# Fitting a nanobody to the ribosomal silencing factor RsfS

An exposed β-sheet flanked by helices poses a mixed chemical problem: a binder must cover aromatic and aliphatic side chains while satisfying the polar groups among them. The target here is such a surface on ribosomal silencing factor RsfS from the PVC group of bacteria, and the binder is a 112-residue nanobody. Every structure and every verdict on binding comes from prediction, not measurement.

Target sequence: MNSLELAQALARALDEKQASAIRVLDVRKTSSITDFHILATGTSSPHLRALANELRARLKELGVPGYRSTGTPESGWVVSDCVDVIVHLFSPEARAYYDLDDLWKDAPVIDV

Starting nanobody: EVQLVESGGGLVQAGGSLRLSCVASGIDISKHLMAWYRQPPGNERDWVATIVGDKISYADSVKGRFTVSRDNAKNTLYLQMNSLEPEDTATYYCWDGNNNIWGQGTLVTVSS

Predicted complex (target, then binder):
Amino acid sequence: MNSLELAQALARALDEKQASAIRVLDVRKTSSITDFHILATGTSSPHLRALANELRARLKELGVPGYRSTGTPESGWVVSDCVDVIVHLFSPEARAYYDLDDLWKDAPVIDV
Amino acid sequence: EVQLVESGGGLVQAGGSLRLSCVASGIDISKHLMAWYRQPPGNERDWVATIVGDKISYADSVKGRFTVSRDNAKNTLYLQMNSLEPEDTATYYCWDGNNNIWGQGTLVTVSS
């Protein structure tokens, strides 16, 4: 499974668990290690936890090694680092505050 | 090529202070999602602080004691650590979140 297929699979998993505002950002032209960033929004700390758990379960099913998760649902920002793909799970407030959508506004967006 | 080099770690007594530096090359740190993480002995890597644009956030365990700053002319990220406690003992890592690049880490040991 290549990194694009992985990013799309994770984005679909987040969508199935009702994450909103899911964006897959293609950073292959500017990054030598990570190919894609995924931004997604959950509605509450329990929802962010469920999304993070779904990502972990899906990565285990896909046999993806090297998974690392940092941050907490209570902080409003959880990062799931899959090396080739980094997933950012935000509360609505944290997403607006950090505004990573603007940080990567020039990155191509992948349709999911 | 992106490189991050941390320095400034060492042995310090509880209550003391240290300033860590992360010198970056190959990127403009003022335009990247940058963070400090730490890995206590025998434990997983924990988030410490994030800076993106003018926005800075801290883990609850370090709020009020640690300060992140950036010197854009030197392309250097700093972590000022005050009121150090033995629980702050860890290897501290600088992270470029745009590229998922880590530094080699710098060891901080806080003795009682």

Numbering is sequential along each chain, with no antibody scheme. Initially, binder L33 in CDR1 and T50 in CDR2 rest on target W77, while other CDR2 residues meet the target's helical Y97, Y98, L100 and L103. CDR3 hydrogen-bonds to target T34, H37 and D81. Each candidate is made from the best design so far, called the parent sequence, and compared with it.

## S57G and G97E

Binder S57 in CDR2 hydrogen-bonds to target Y98 and lies against it, while G97 in CDR3 grazes target H37, I86 and W104. With both edited, the candidate is predicted to underperform the parent sequence and is dropped.

E97 hydrogen-bonds to target H37 and H88, but binder N98 loses its backbone bond to H37, and G57 hardly reaches Y98. This candidate alone cannot apportion the loss.

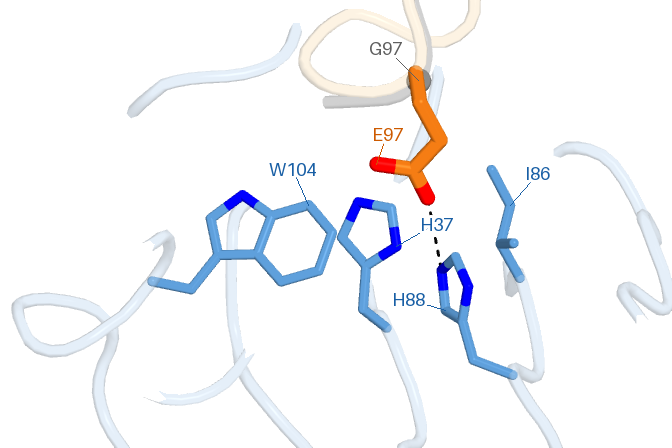
G97E beside target H37, I86, H88 and W104, with the old side chain gray, the new one orange and target residues blue. Throughout, dashed lines are the polar contacts of just the one model drawn; the description keeps to bonds found in a majority of the models.

## S57G

This edit alone removes the serine side chain that bonds to target Y98. The computed consequence for complex formation is a large gain, and S57G enters the parent sequence.

G57 only brushes Y98, so the contacts do not explain the gain; glycine may let the backbone settle more comfortably. The comparison also identifies G97E as the liability in the preceding pair.

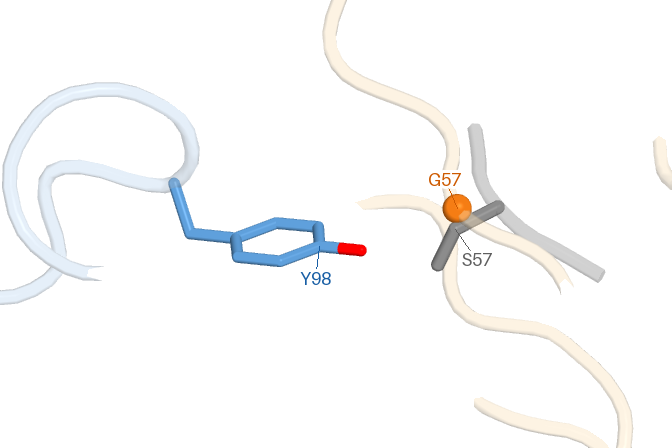
S57G beside target Y98.

## V52Q and G97A

Binder V52 in CDR2 nestles against target Y98, L100 and L103, and G97 skims target H37, I86 and W104. The double edit is predicted to reduce affinity sharply and is discarded.

No reliable bound arrangement emerges. A polar amide may suit the leucine patch poorly, or alanine may crowd CDR3, but the effects cannot be separated.

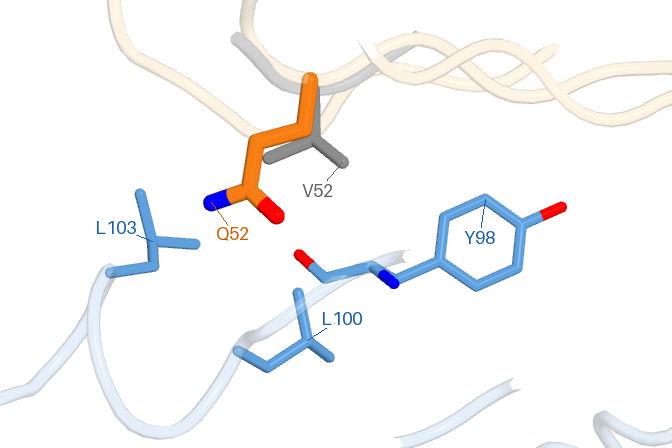
V52Q, laid onto the parent's pose, with target Y98, L100 and L103.

## G97Y

An aromatic ring is added at binder G97, which has only glancing contact with target H37, I86 and W104. In brief, the prediction is much worse, and glycine stays.

The tyrosine lies against target V79 and H88, and binder N100 gains a hydrogen bond to target T34. Since glutamate also adds contacts yet loses ground, the loop probably depends on glycine's small size or conformational freedom.

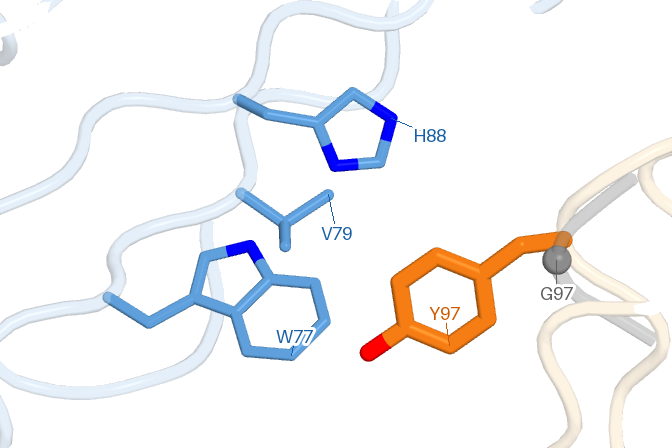
G97Y with target W77, V79 and H88.

## L33V and G57A

Binder L33 touches target W77 and L100, while G57 sits at the edge of target Y98. The modelled effect of editing both is strongly unfavorable for binding, and neither edit is kept.

V33 retains W77 but loses L100, and A57 makes only faint contact with target Y97 and Y98. Shorter reach, the loss of glycine, or both could be responsible.

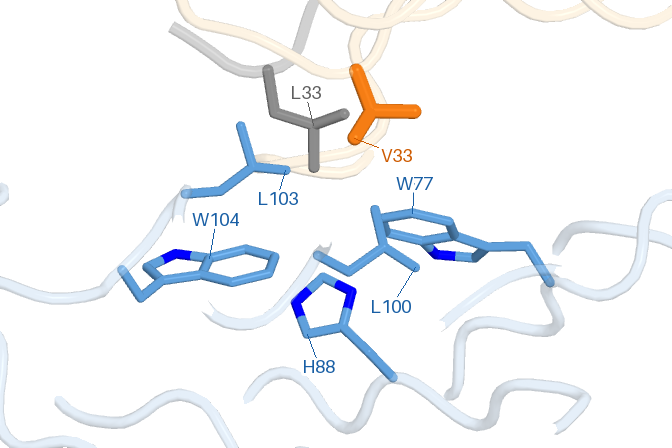
L33V with target W77, H88, L100, L103 and W104.

## L33I

The binder leucine spanning target W77 and L100 becomes its β-branched isomer. According to the prediction, this candidate binds worse than the parent sequence, so leucine remains.

The isoleucine meets target L100, L103 and W104 but leaves W77. Binder V52 loses target Y98 and L103, and binder N98 loses target W104, suggesting that branching near the backbone disturbs neighboring packing.

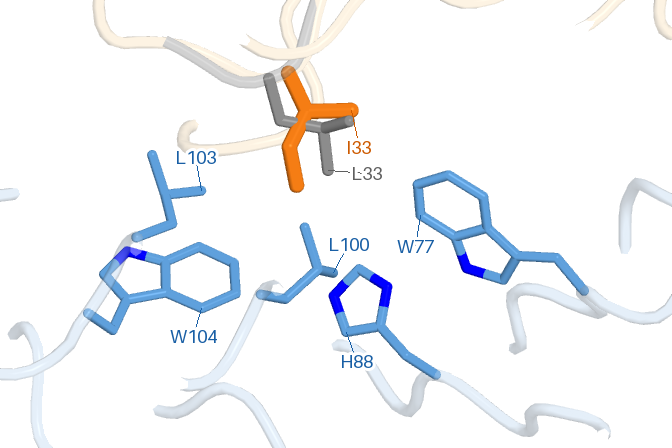
L33I with target W77, H88, L100, L103 and W104.

## N100D

Binder N100 in CDR3 hydrogen-bonds to target D81 and the backbone of V83, and rests on I86. With aspartate here, the candidate is predicted to fall far short of the parent sequence and is set aside.

The complex cannot be modelled with confidence. Aspartate lacks the amide's hydrogen-bond donor and would bring negative charge toward D81, a likely source of repulsion.

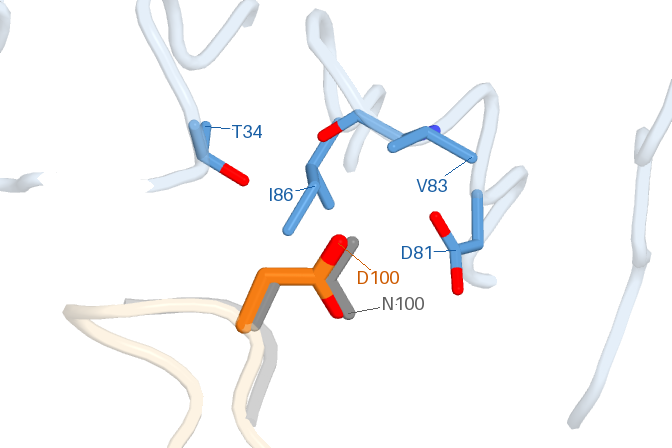
N100D, laid onto the parent's pose, with target T34, D81, V83 and I86.

## N100R

The same amide, next to target D81, V83 and I86, now becomes a long cation. The computed consequence is a large loss, and N100 is retained.

R100 forms a salt bridge with D81 and lies along V83 and I86, but the bond to the V83 backbone is gone. In this parent sequence, charge pairing apparently fails to repay the cost of accommodating arginine.

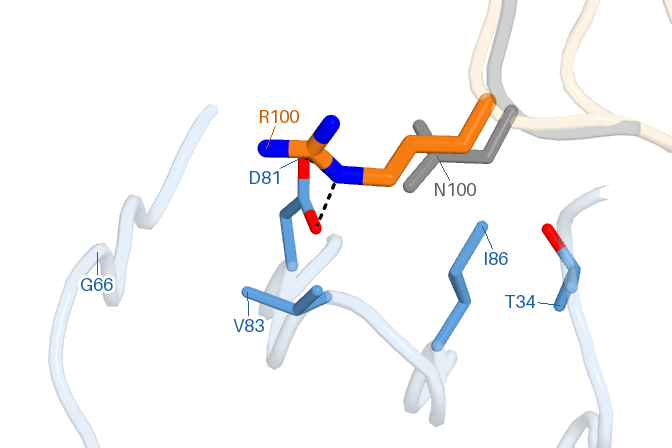
N100R with target T34, G66, D81, V83 and I86.

## I56Y and N99S

Binder I56 in CDR2 bonds through its backbone to target Y97, and N99 in CDR3 hydrogen-bonds to target S31. The pair is predicted to be roughly affinity-neutral and is not carried forward.

Y56 preserves the backbone bond, which needs no particular side chain. S99 only skirts the target loop around S31, and binder I101 loses target I33, so these loop contacts may matter little.

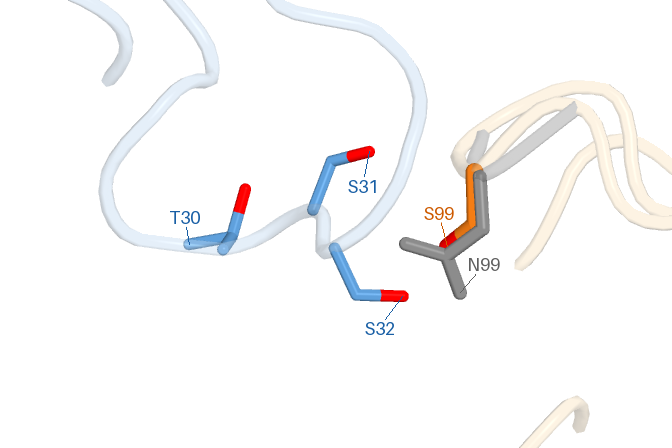
N99S with target T30, S31 and S32.

## N98R

Binder N98 in CDR3 leans on target W104 and bonds through its backbone to target H37. The predicted verdict on arginine is far worse, leaving the parent sequence unchanged.

R98 keeps W104 and bonds to the backbone of target L103, but the H37 bond disappears, as does the hydrogen bond from binder Y37 to target T70. A cation may be poorly tolerated beside this hydrophobic patch.

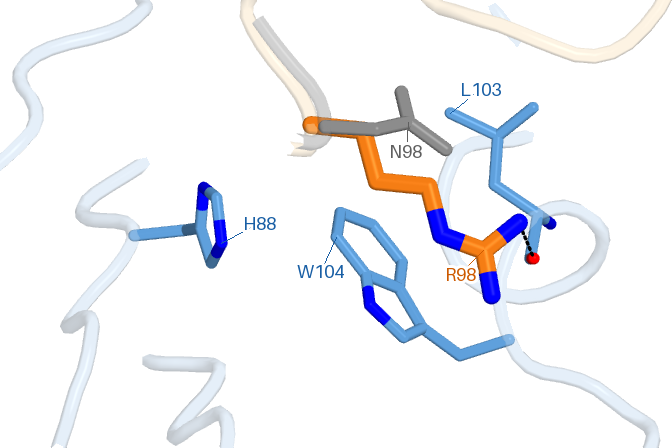
N98R, with the parent binder laid onto the new pose, near target H88, L103 and W104.

## T50W and N99D

Binder T50 contacts target W77 and Y98, while N99 hydrogen-bonds to target S31. The modelled effect is strongly favorable for binding, and both edits join the parent sequence.

W50 spreads over target G71, W77 and V79, and D99 touches S31 without the hydrogen bond. Binder W47 gains target G71, the G57 backbone bonds to target Y98, and N100 bonds to target T34, although V52 loses Y98. Covering the sheet with an indole is a plausible cause, but neither edit is tested alone.

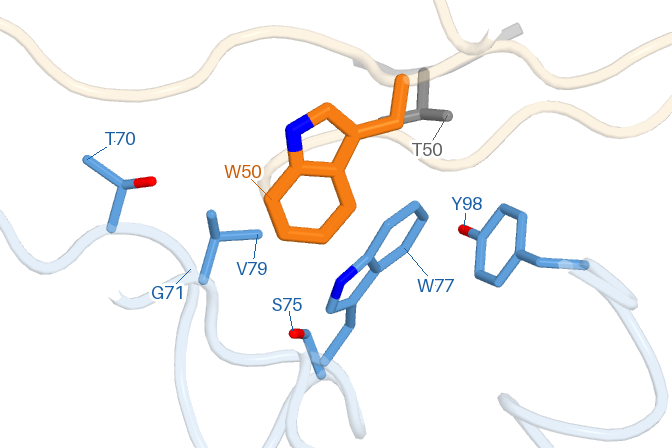
T50W with target T70, G71, S75, W77, V79 and Y98.

## W50Y

The binder's indole over target G71, W77 and V79 becomes a smaller phenol. This candidate is expected to underperform the parent sequence, and tryptophan stays.

Y50 holds only W77, and binder G57 loses its backbone bond to target Y98. The breadth of the ring system therefore seems to matter beyond aromatic character alone.

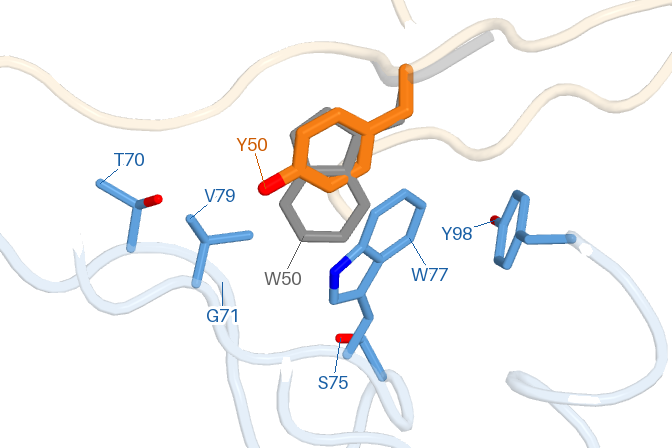
W50Y with target T70, G71, S75, W77, V79 and Y98.

## N100R alongside W50 and D99

Binder N100 now bonds to target T34, D81 and the V83 backbone, and touches I86. Arginine makes little computed difference to complex formation and is not adopted.

R100 again pairs with D81 and contacts V83 and I86, this time also reaching target I33. Packing shifts around binder L33, W50 and V52. The edit that was costly earlier is tolerated here, perhaps because the remodelled interface can absorb it.

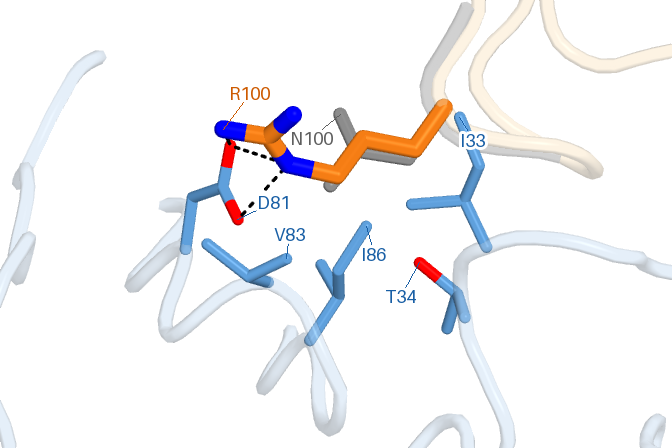
N100R with target I33, T34, D81, V83 and I86.

## N98K

Lysine replaces the binder asparagine that contacts target H37 and W104. The edit is predicted to lower affinity greatly and is rejected.

K98 keeps the backbone bond to H37 and touches target L103 and W104, while binder I101 loses target I33. With local contacts preserved, the positive charge shared with arginine is the likelier problem.

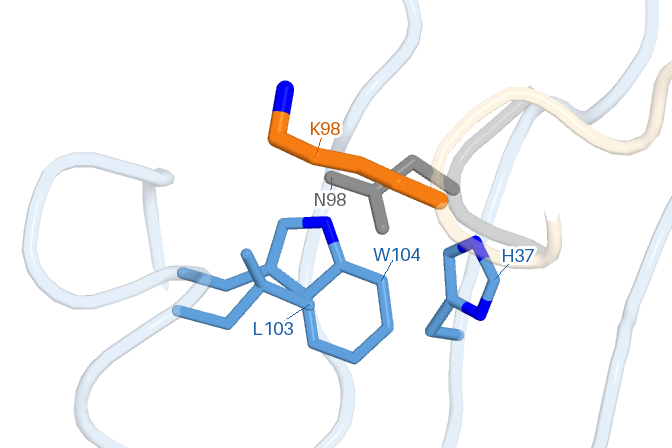
N98K with target H37, L103 and W104.

## L33F

Binder L33, resting on target W77 in this parent sequence, becomes aromatic. In a word, the prediction is neutral, and leucine is kept.

F33 holds W77 and adds target H88, while binder V52 gains target W77 and Y98. There appears to be room for a ring, though the added contact brings no clear benefit.

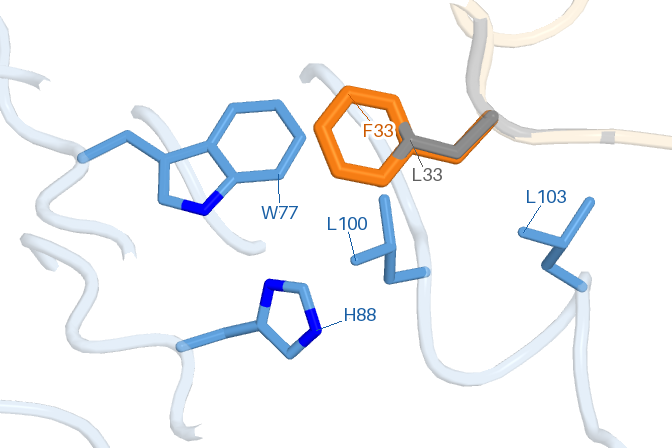
L33F with target W77, H88, L100 and L103.

## N98F and N100D

Two binder amides change together: N98, beside target H37 and W104, and N100, bonded to target T34, D81 and V83. The modelled effect on binding is highly unfavorable, and both edits are dropped.

The binder has no dependable placement. N100D did similar damage alone in an earlier parent sequence and could account for this, leaving phenylalanine's effect unknown.

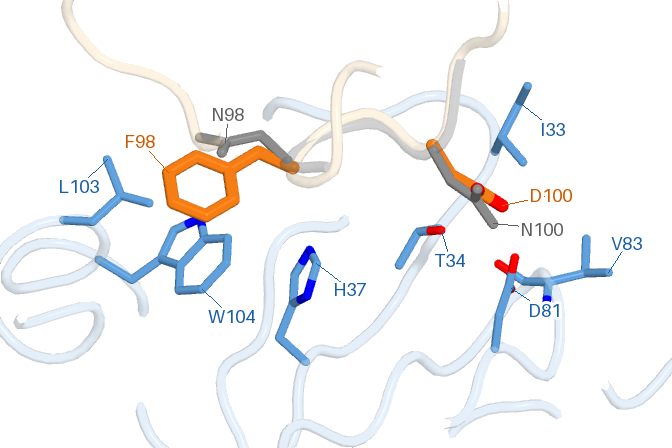
N98F and N100D, laid onto the parent's pose, with target T34, H37, D81, V83 and W104.

## N98Q

The binder amide next to target H37 and W104 is lengthened by one methylene. According to the prediction, the candidate binds much like the parent sequence, which stands.

Q98 preserves both contacts and adds a hydrogen bond to W104. Binder I101 loses target I33, as it does with lysine, so that loss is unlikely to explain lysine's penalty.

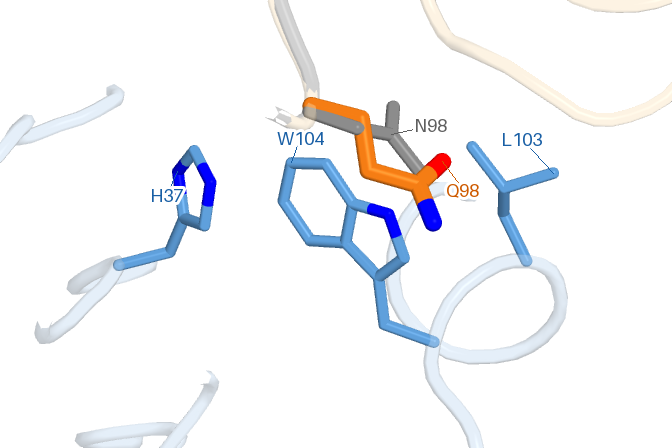
N98Q with target H37, L103 and W104.

## N98M

A flexible thioether replaces the amide of binder N98, again beside target H37 and W104. The candidate is predicted to perform about like the parent sequence and is not taken forward.

M98 keeps the backbone bond to H37 and touches target L103 and W104, just as lysine does. Similar contacts with different outcomes point to charge, more than length, as the constraint.

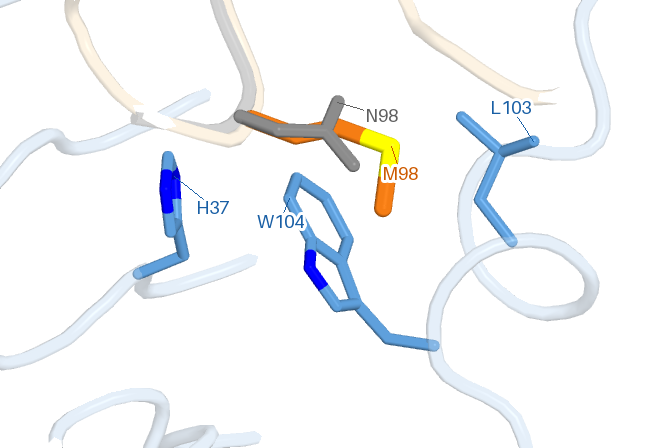
N98M with target H37, L103 and W104.

## The resulting design and what RsfS asks of a binder

The best design carries T50W, S57G and N99D. It is predicted to bind far better than the starting nanobody, with a confidently modelled interface.

Final nanobody: EVQLVESGGGLVQAGGSLRLSCVASGIDISKHLMAWYRQPPGNERDWVAWIVGDKIGYADSVKGRFTVSRDNAKNTLYLQMNSLEPEDTATYYCWDGNDNIWGQGTLVTVSS

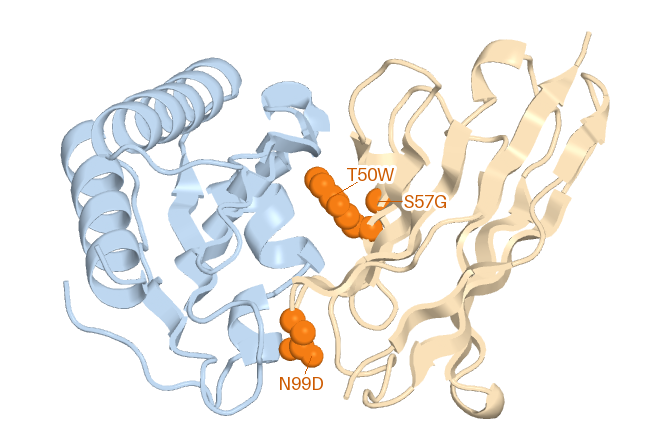
The final complex, with the target pale blue, the binder pale orange and side chains that differ from the start as orange spheres.

The predictions favor broad hydrophobic cover of the target's sheet. Tryptophan at binder position 50 spans target G71, W77 and V79 and is preferred to tyrosine. Binder position 33 accepts leucine or phenylalanine against W77, whereas candidates with β-branched residues there fare worse. Binder V52 covers target L100, and framework Y37 bonds to target T70.

Along target Y97 and Y98, binder residues 55 to 57 form hydrogen bonds involving backbone atoms, and glycine at 57 gives the one predicted gain traced to a single edit. Glycine is also favored at binder position 97, where larger residues add contacts yet weaken predicted binding.

Elsewhere in CDR3, the predictions favor an uncharged residue at position 98, such as asparagine, glutamine or methionine, against target W104. Position 100 suits a hydrogen-bond donor facing target D81, with asparagine more dependable than arginine, while position 99 appears permissive. The charges to avoid are a cation at binder position 98 and a carboxylate at 97 or 100.